Interviewer: The target is the tape measure chaperone from Eclunavirus.

Target sequence: MAKMKLTIKKRPNFNLKLELQMPDTDDLAVVNLTVEHRKAKELGALFNAPPEERLDDVTFFKEFVKGWDLEEEFNDENIREVIEWFPNIMVTFTYEYMKALTGQRVKN

Starting minibinder: DEDEALDAAAAAMGGQKYDEGERARRARYALERRRRLLRRFAEENGIDLSSDPREVRRRFRRALNRLIAEL

A model of the two together, with the target as the first chain:
């Protein structure tokens, strides 16, 4: 039996702007992430993974983020550097991502 | 203390534990900005920050899960 396709044909990607504190100054860096829309079931599985099965930070980041406007290539080594350089990135991402998904559904 | 509760809550929002004492001066603005953002989340979701830090972290987790369930 062929599976009926839902009206959603693919996960839409959208831009999420983050303002991140620079590590050595009070200046803010603006980073534009290309992020993937995720269904509630997928979000629940990712955020509520048991401690022994939680993804490492880079892999977890890549579940949501598919690109960025940084000059560095989007790859595992550079993602690790970004997470270490901007300690607030995951909290900031989680807040802004959930706000975008719940507040406007297609927030501008 | 409210700041301690917010620091504990960061894990619920995907944050890593930041050792404030290790690089305190360089990290001070980043930590304060994280706390401000988390305080805003708590206000938006009715989370009482006066509880002990572990309970506050659990409340942040529950609020996140409620938002996910509403999608």
């Amino acid at each position: 039996m062929a599976k009926m396709k839902l009206t959603i044909k693919k996960r839409p990607n959208f831009n999420l702007k983050l303002e991140l504190q620079m590590p050595d100054t009070d200046d803010l860096a603006v980073v534009n992430l290309t992020v993937e829309h995720r269904k509630a079931k997928e979000l629940g599985a990712l955020f509520n993974a048991p401690p022994e099965e939680r993804l490492d930070d880079v892999t977890f980041f890549k579940e949501f983020v598919k690109g960025w406007d940084l000059e560095e290539e989007f790859n595992d080594e550079n993602i690790r550097e970004v997470i270490e350089w901007f300690p607030n990135i995951m909290v900031t991402f989680t807040y802004e991502y959930m706000k975008a998904l719940t507040g406007q559904r297609v927030k501008n | 203390d409210e700041d301690e509760a917010l620091d504990a809550a960061a894990a619920a929002m995907g944050g890593q534990k930041y050792d404030e004492g290790e690089r305190a001066r360089r990290a001070r603005y980043a930590l304060e900005r994280r706390r401000r953002l988390l305080r805003r989340f708590a206000e938006e979701n009715g989370i009482d920050l006066s509880s002990d830090p572990r309970e506050v972290r659990r409340r942040f987790r529950r609020a996140l899960n409620r938002l996910i369930a509403e999608l």

All structures and binding effects here are model predictions, and experiments might show something different.

The first variant makes binder edits R40Q and L71F. How does it fare?

Designer: It comes out far behind the starting design in the prediction. Binder Arg40, in helix 2, originally rests against target Tyr95, and the terminal Leu71 against target Leu101 and Thr102. The variant cannot be placed reliably, so neither edit can be singled out. The start remains the baseline, the design to which new edits are applied.

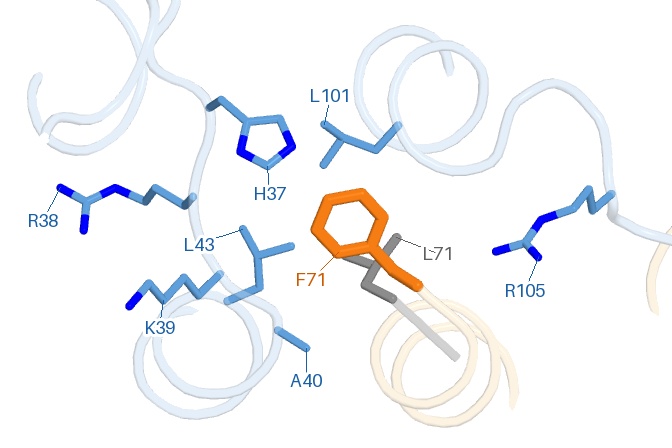
Binder edit L71F near target Leu43 and Leu101, with the old side chain gray, the new one orange and target residues blue. Only one of the repeated predictions is pictured each time, with dashes for its possible hydrogen bonds; a bond that most other predictions lack is treated as absent in the text.

Interviewer: What about M13L in helix 1 and R33H in helix 2?

Designer: The pair is predicted to improve binding and gives the new baseline. Binder Leu13 keeps methionine's contacts with target Val91 and Thr94 but loses Tyr95. Binder His33 stays against target Gln21, trades Leu28 for Leu20 and hydrogen bonds to Asn88. A compact polar ring may suit this strand region better than a long arginine, though either edit could be responsible.

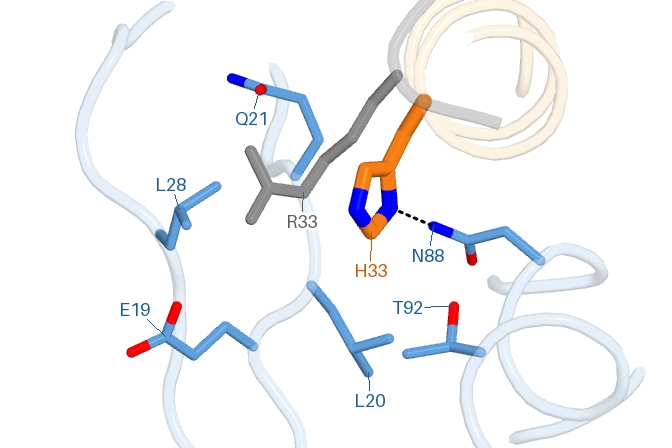
Binder edit R33H with target Leu20, Gln21, Leu28 and Asn88.

Interviewer: And A30Y with N65T?

Designer: That variant is predicted to bind much worse, so it is dropped. In the baseline, binder Ala30 in helix 2 sits against target Pro87 and Asn88, while binder Asn65 in helix 3 hydrogen bonds to target Asn48. Tyrosine may be too bulky, or threonine too short, but there is no dependable structure to check.

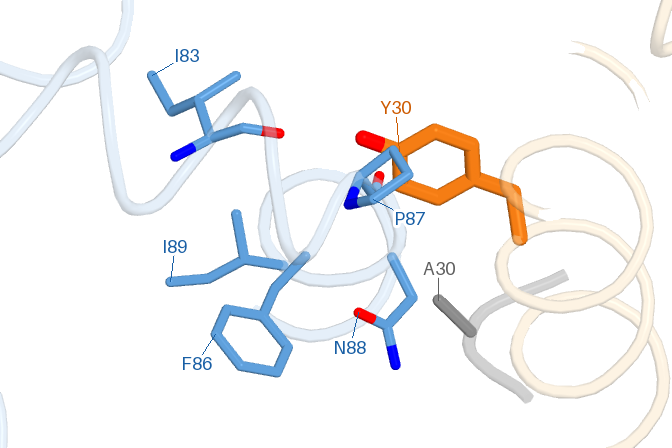
Binder edit A30Y, overlaid on the earlier design's pose, near target Pro87 and Asn88.

Interviewer: What do G15Y, R26F and F41M do together?

Designer: They are predicted to impair binding severely, and the baseline stays. The binder's loop residue Gly15 grazes target Val91, while its helix 2 residues Arg26 and Phe41 meet target Trp85 and Tyr95, respectively. Losing glycine's flexibility could strain the loop, but the variant's placement is too uncertain to tell.

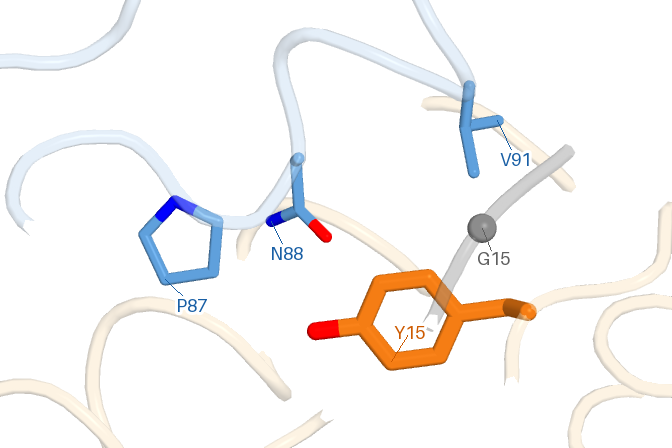
Binder edit G15Y with target Pro87, Asn88 and Val91.

Interviewer: How does A27Y in helix 2 do alone?

Designer: It comes out ahead in the prediction and is carried forward. Both side chains contact target Pro87, but an aromatic ring can cover more of a proline than a methyl group can, which plausibly explains the gain. Binder His33 also picks up a hydrogen bond to the backbone of target Gln21.

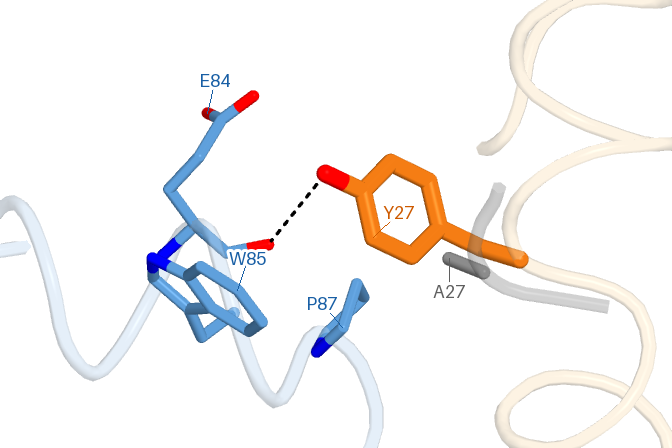
Binder edit A27Y with target Glu84, Trp85 and Pro87.

Interviewer: What happens with G15N and R34N?

Designer: Predicted binding is far worse, and the pair is set aside. Binder position 15 exchanges light contact with target Met90 and Val91 for contact with Phe60. In helix 2, binder Asn34 still meets target Asn88 and Val91, as arginine does. Binder Tyr18 leaves target Pro87, and binder His33 loses its new backbone bond, suggesting a shifted fit.

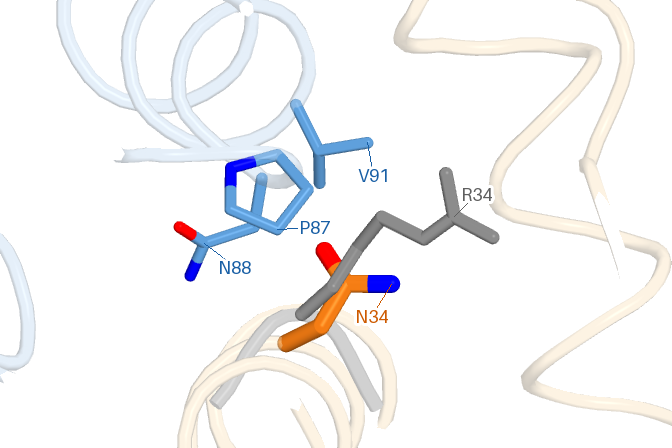
Binder edit R34N with target Pro87, Asn88 and Val91.

Interviewer: And Q16K, in the binder's loop, with A30T?

Designer: This variant comes out behind in the prediction and is not kept. Binder Lys16 forms a salt bridge with target Asp57, which glutamine only brushes. However, binder Thr30 leans on target Gln21 instead of Pro87, and binder His33 loses its hydrogen bonds to target Gln21 and Asn88. The branched threonine may crowd this patch enough to outweigh the charge pairing.

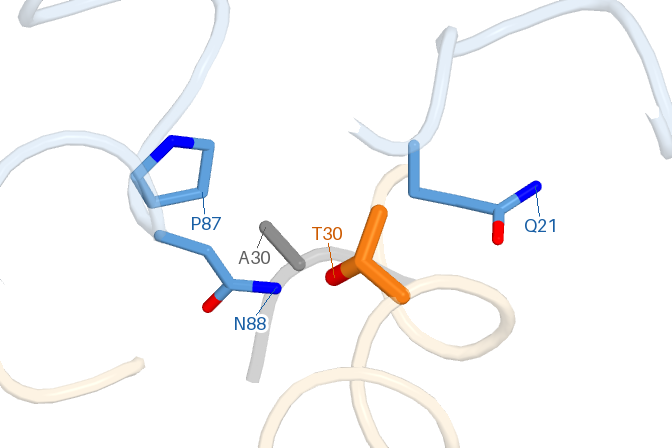
Binder edit A30T with target Gln21, Pro87 and Asn88.

Interviewer: What about R34Y plus I68T?

Designer: They are predicted to impair binding greatly, so both are discarded. Binder Arg34 lies against target Asn88 and Val91, and binder Ile68 in helix 3 against target Ala40, Leu43 and Met98. A smaller, polar threonine would probably suit that hydrophobic patch poorly, but no trustworthy pose emerges and the tyrosine could also contribute.

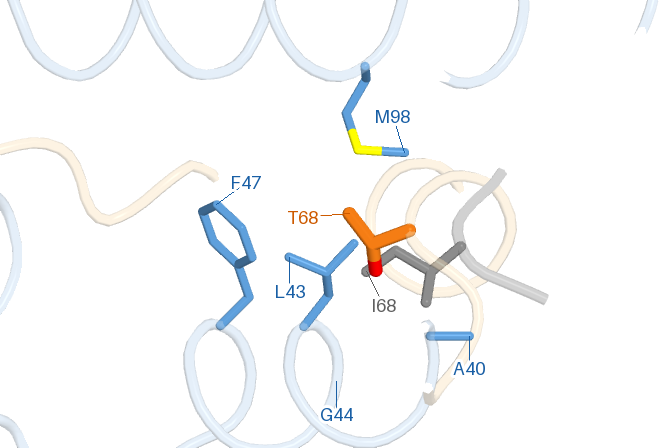
Binder edit I68T, overlaid on the earlier design's pose, near target Ala40, Leu43 and Met98.

Interviewer: What does G15N do by itself?

Designer: It is predicted to bind worse, so glycine stays. Binder Asn15 hydrogen bonds to the backbone of target Leu55 instead of skimming Met90 and Val91, while binder His33 loses its bond to target Gln21. The new bond may come at the cost of repositioning the loop. The setback is smaller than with R34N alongside.

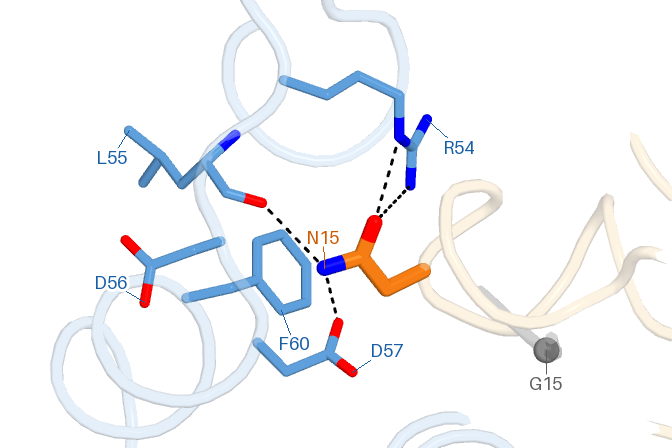
Binder edit G15N, with the old binder overlaid on the new pose, near target Leu55, Asp57 and Phe60.

Interviewer: How about R23I and Y29S, both in helix 2?

Designer: They come out behind in the prediction, leaving the baseline unchanged. Binder position 23 loses its faint contact with target Glu84. Binder Tyr29 covers target Gln21, Met22 and Pro23 and bonds to the Trp85 backbone, whereas serine bonds to the backbone of Met22 and Pro23. Lost ring packing could matter, but these edits are not tested separately.

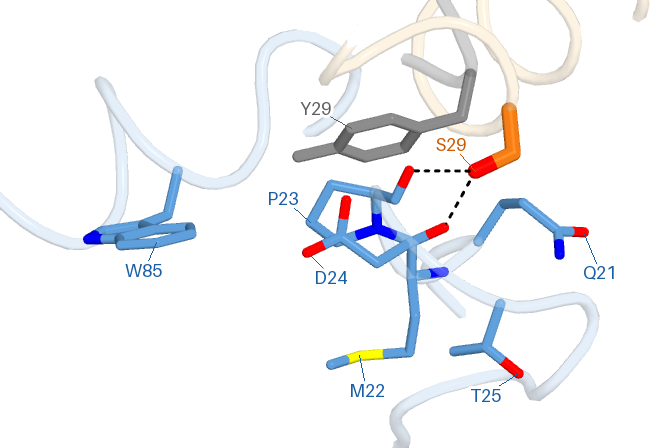
Binder edit Y29S with target Gln21, Met22, Pro23 and Trp85.

Interviewer: And Y29G with H33Q?

Designer: The prediction is about level, so the baseline holds. Binder Gly29 hardly reaches target Gln21. Binder Gln33 keeps histidine's contacts and adds a hydrogen bond to the backbone of target Glu19. An amide suits a strand's exposed backbone and may compensate for the missing ring, or the tyrosine may matter less than its contacts suggest.

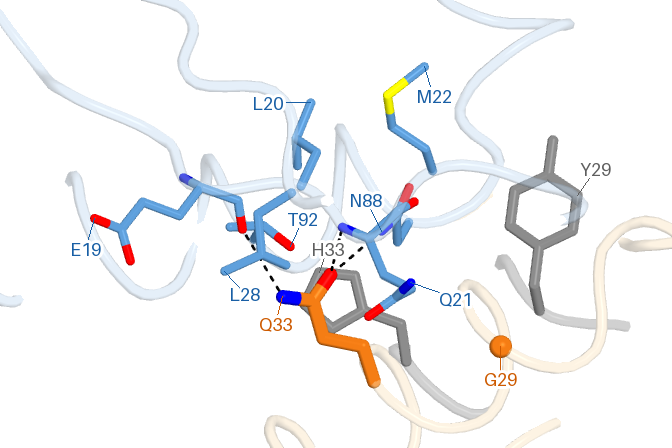
Binder edits H33Q and Y29G with target Glu19, Leu20, Gln21 and Asn88.

Interviewer: What comes of Q16N and F41Y?

Designer: The variant is predicted to bind much worse and is dropped. Binder Asn16 turns a slight contact with target Asp57 into a hydrogen bond, and binder Tyr41 meets target Tyr95 as phenylalanine does. Binder His33 loses its bond to target Gln21, but the contacts do not explain so large a fall.

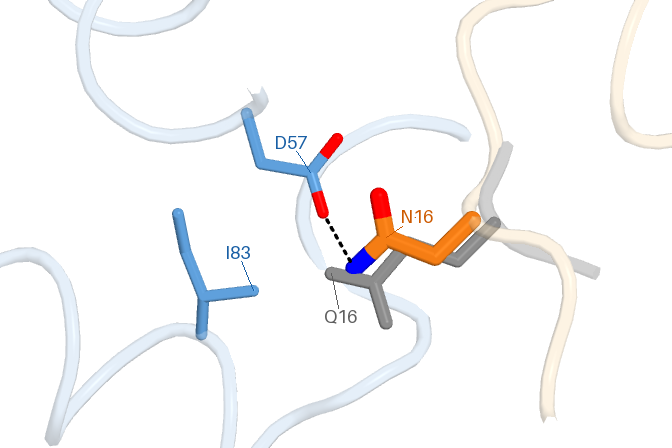
Binder edit Q16N with target Asp57 and Ile83.

Interviewer: What about Y29M, A30N and L67F?

Designer: They land far behind in the prediction, and none is kept. Binder Met29 lacks tyrosine's bond to target Trp85 and contacts Gln21, Asp24 and Thr25. Binder Asn30 bonds to the target's Gln21 backbone while binder His33 loses that bond, hinting at competition. In helix 3, binder Phe67 stays peripheral, just reaching target Thr102.

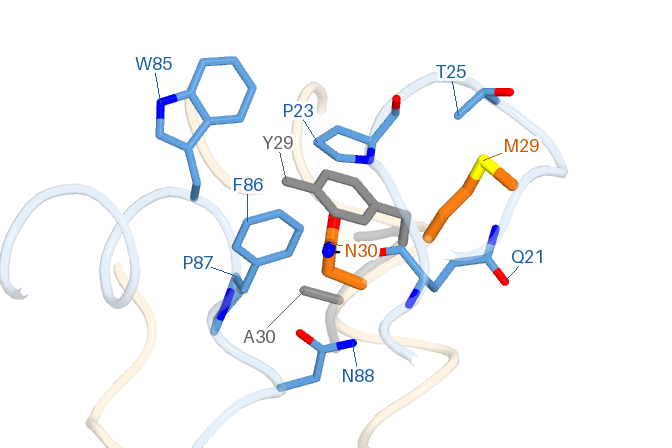
Binder edits Y29M and A30N with target Gln21, Pro23, Trp85 and Pro87.

Interviewer: How do Q16K, K17D and L37V fare?

Designer: Together they are predicted to improve binding, and all join the baseline. Binder Lys16 again pairs with target Asp57, while neighbouring position 17 has no lasting target contact before or after. In helix 2, binder Val37 meets target Val91 and Tyr95, whereas leucine meets Thr92. Charge pairing and hydrophobic fit may both help. Binder His33 loses its bond to target Gln21 here too, so that bond seems dispensable.

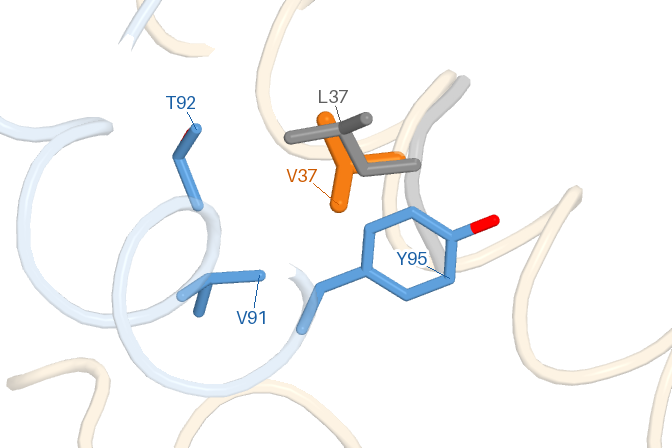
Binder edit L37V with target Val91, Thr92 and Tyr95.

Interviewer: And L13V alone?

Designer: It is predicted to impair binding, so leucine stays. Binder Val13 retains contact with target Val91 and its backbone hydrogen bond to Thr94, but no longer packs against that threonine. Valine's shorter reach and poorer fit in a helix are plausible causes. A new salt bridge between binder Arg23 and target Glu84 does not rescue it.

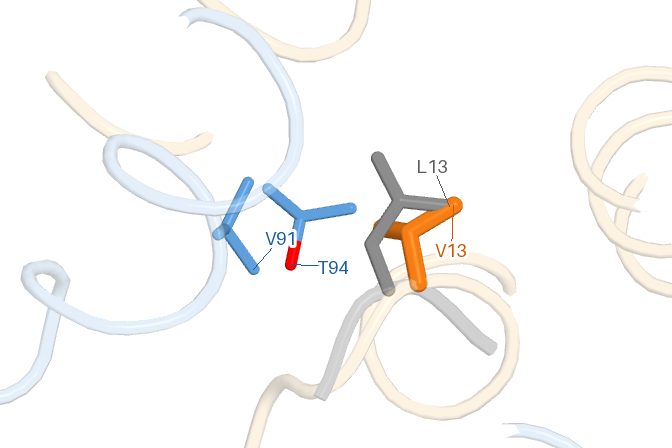
Binder edit L13V with target Val91 and Thr94.

Interviewer: What about K16P with E44R?

Designer: Predicted binding is essentially unchanged, and the baseline stands. Binder Pro16 gives up the salt bridge to target Asp57. In helix 2, binder Arg44 loses glutamate's hydrogen bond to target Tyr95 but lies against both Tyr95 and Lys99, and binder Leu67 gains contact with target Met98. The added packing may offset the polar losses.

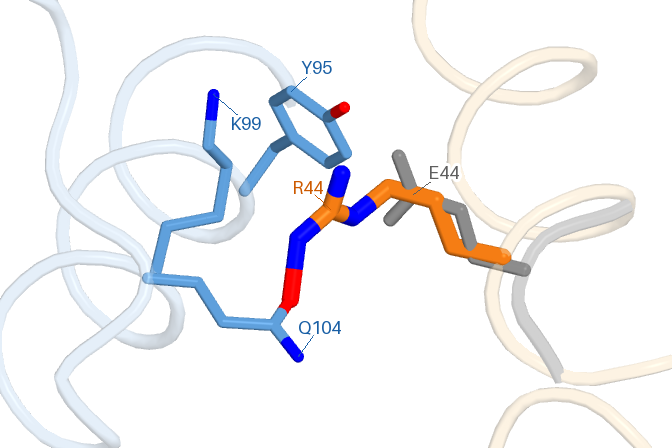
Binder edit E44R with target Tyr95, Lys99 and Gln104.

Interviewer: What happens with R34N and R57Y?

Designer: The pair comes out ahead in the prediction and enters the baseline. Binder Asn34 replaces arginine's packing against target Asn88 and Val91 with a hydrogen bond to the Pro87 backbone. Binder position 57, in helix 3, has no stable target contact either way. Elsewhere, binder Lys16 gains a backbone bond to target Asn88, and binder His33 swaps its bond to that residue for the target's Glu19 backbone. Since R34N fares badly with G15N on an earlier baseline, its effect may depend on context, and Tyr57 could contribute indirectly.

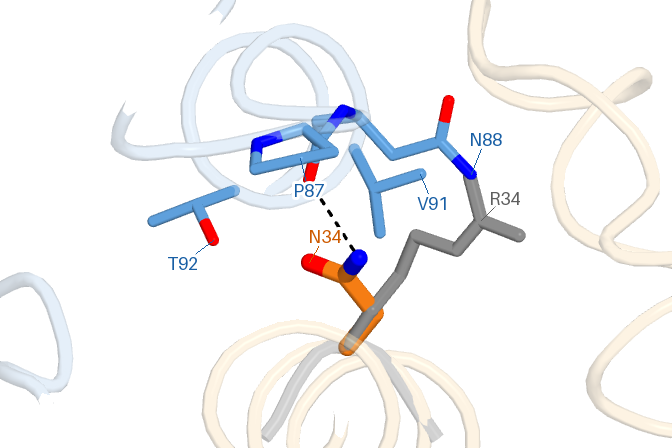
Binder edit R34N with target Pro87, Asn88, Val91 and Thr92.

Interviewer: And L13A, Y18H and L71M?

Designer: That variant is predicted to bind far worse and is discarded. In the baseline, binder Leu13 rests on target Thr94, binder loop residue Tyr18 on target Pro87, and binder Leu71 on target Leu101. Disturbing these scattered supports together may be too much, but without a reliable pose the cause stays open.

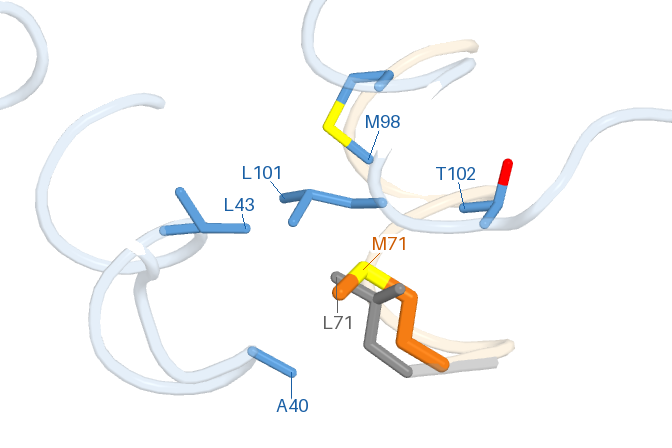
Binder edit L71M with target Leu43, Met98, Leu101 and Thr102.

Interviewer: Which design is best overall?

Designer: The one carrying M13L, Q16K, K17D, A27Y, R33H, R34N, L37V and R57Y. It is predicted to bind far better than the start, with a confidently modelled interface.

Final sequence: DEDEALDAAAAALGGKDYDEGERARRYRYALEHNRRVLRRFAEENGIDLSSDPREVYRRFRRALNRLIAEL

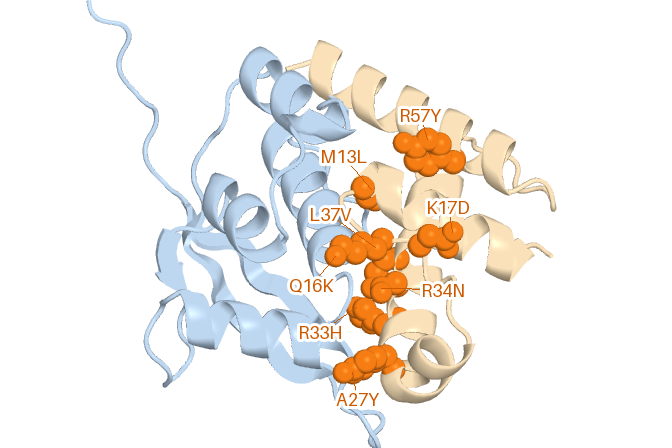
The whole final complex, with the target pale blue, the binder pale orange and side chains that differ from the start as orange spheres.

Interviewer: What does this target want from a binder?

Designer: The predictions favor hydrophobic cover along the target's helices. Binder Leu13, Val37, Leu38 and Phe41 cover target Val91, Thr94 and Tyr95, while binder Leu64, Ile68 and Leu71 cover target Ala40, Leu43, Phe47, Met98 and Leu101. Polar groups border this surface, with binder Glu44 bonding to target Tyr95, and binder Arg61 and Asn65 to target Asn48.

Around target Pro87 and the strand from Glu19 to Gln21, they favor an aromatic ring at binder position 27, a small residue at 30, and compact hydrogen bonding side chains at 33 and, in the final setting, 34. Lysine at binder position 16 complements target Asp57, although both it and binder Tyr29 can be replaced without predicted loss when another edit accompanies the change.

Single edits give the clearest guidance on the binder: tyrosine over alanine at 27, leucine over valine at 13, and glycine over asparagine at 15. The predictions also argue against enlarging binder Ala30 or replacing its Phe41, Ile68 or Leu71, though those warnings rest on combined edits.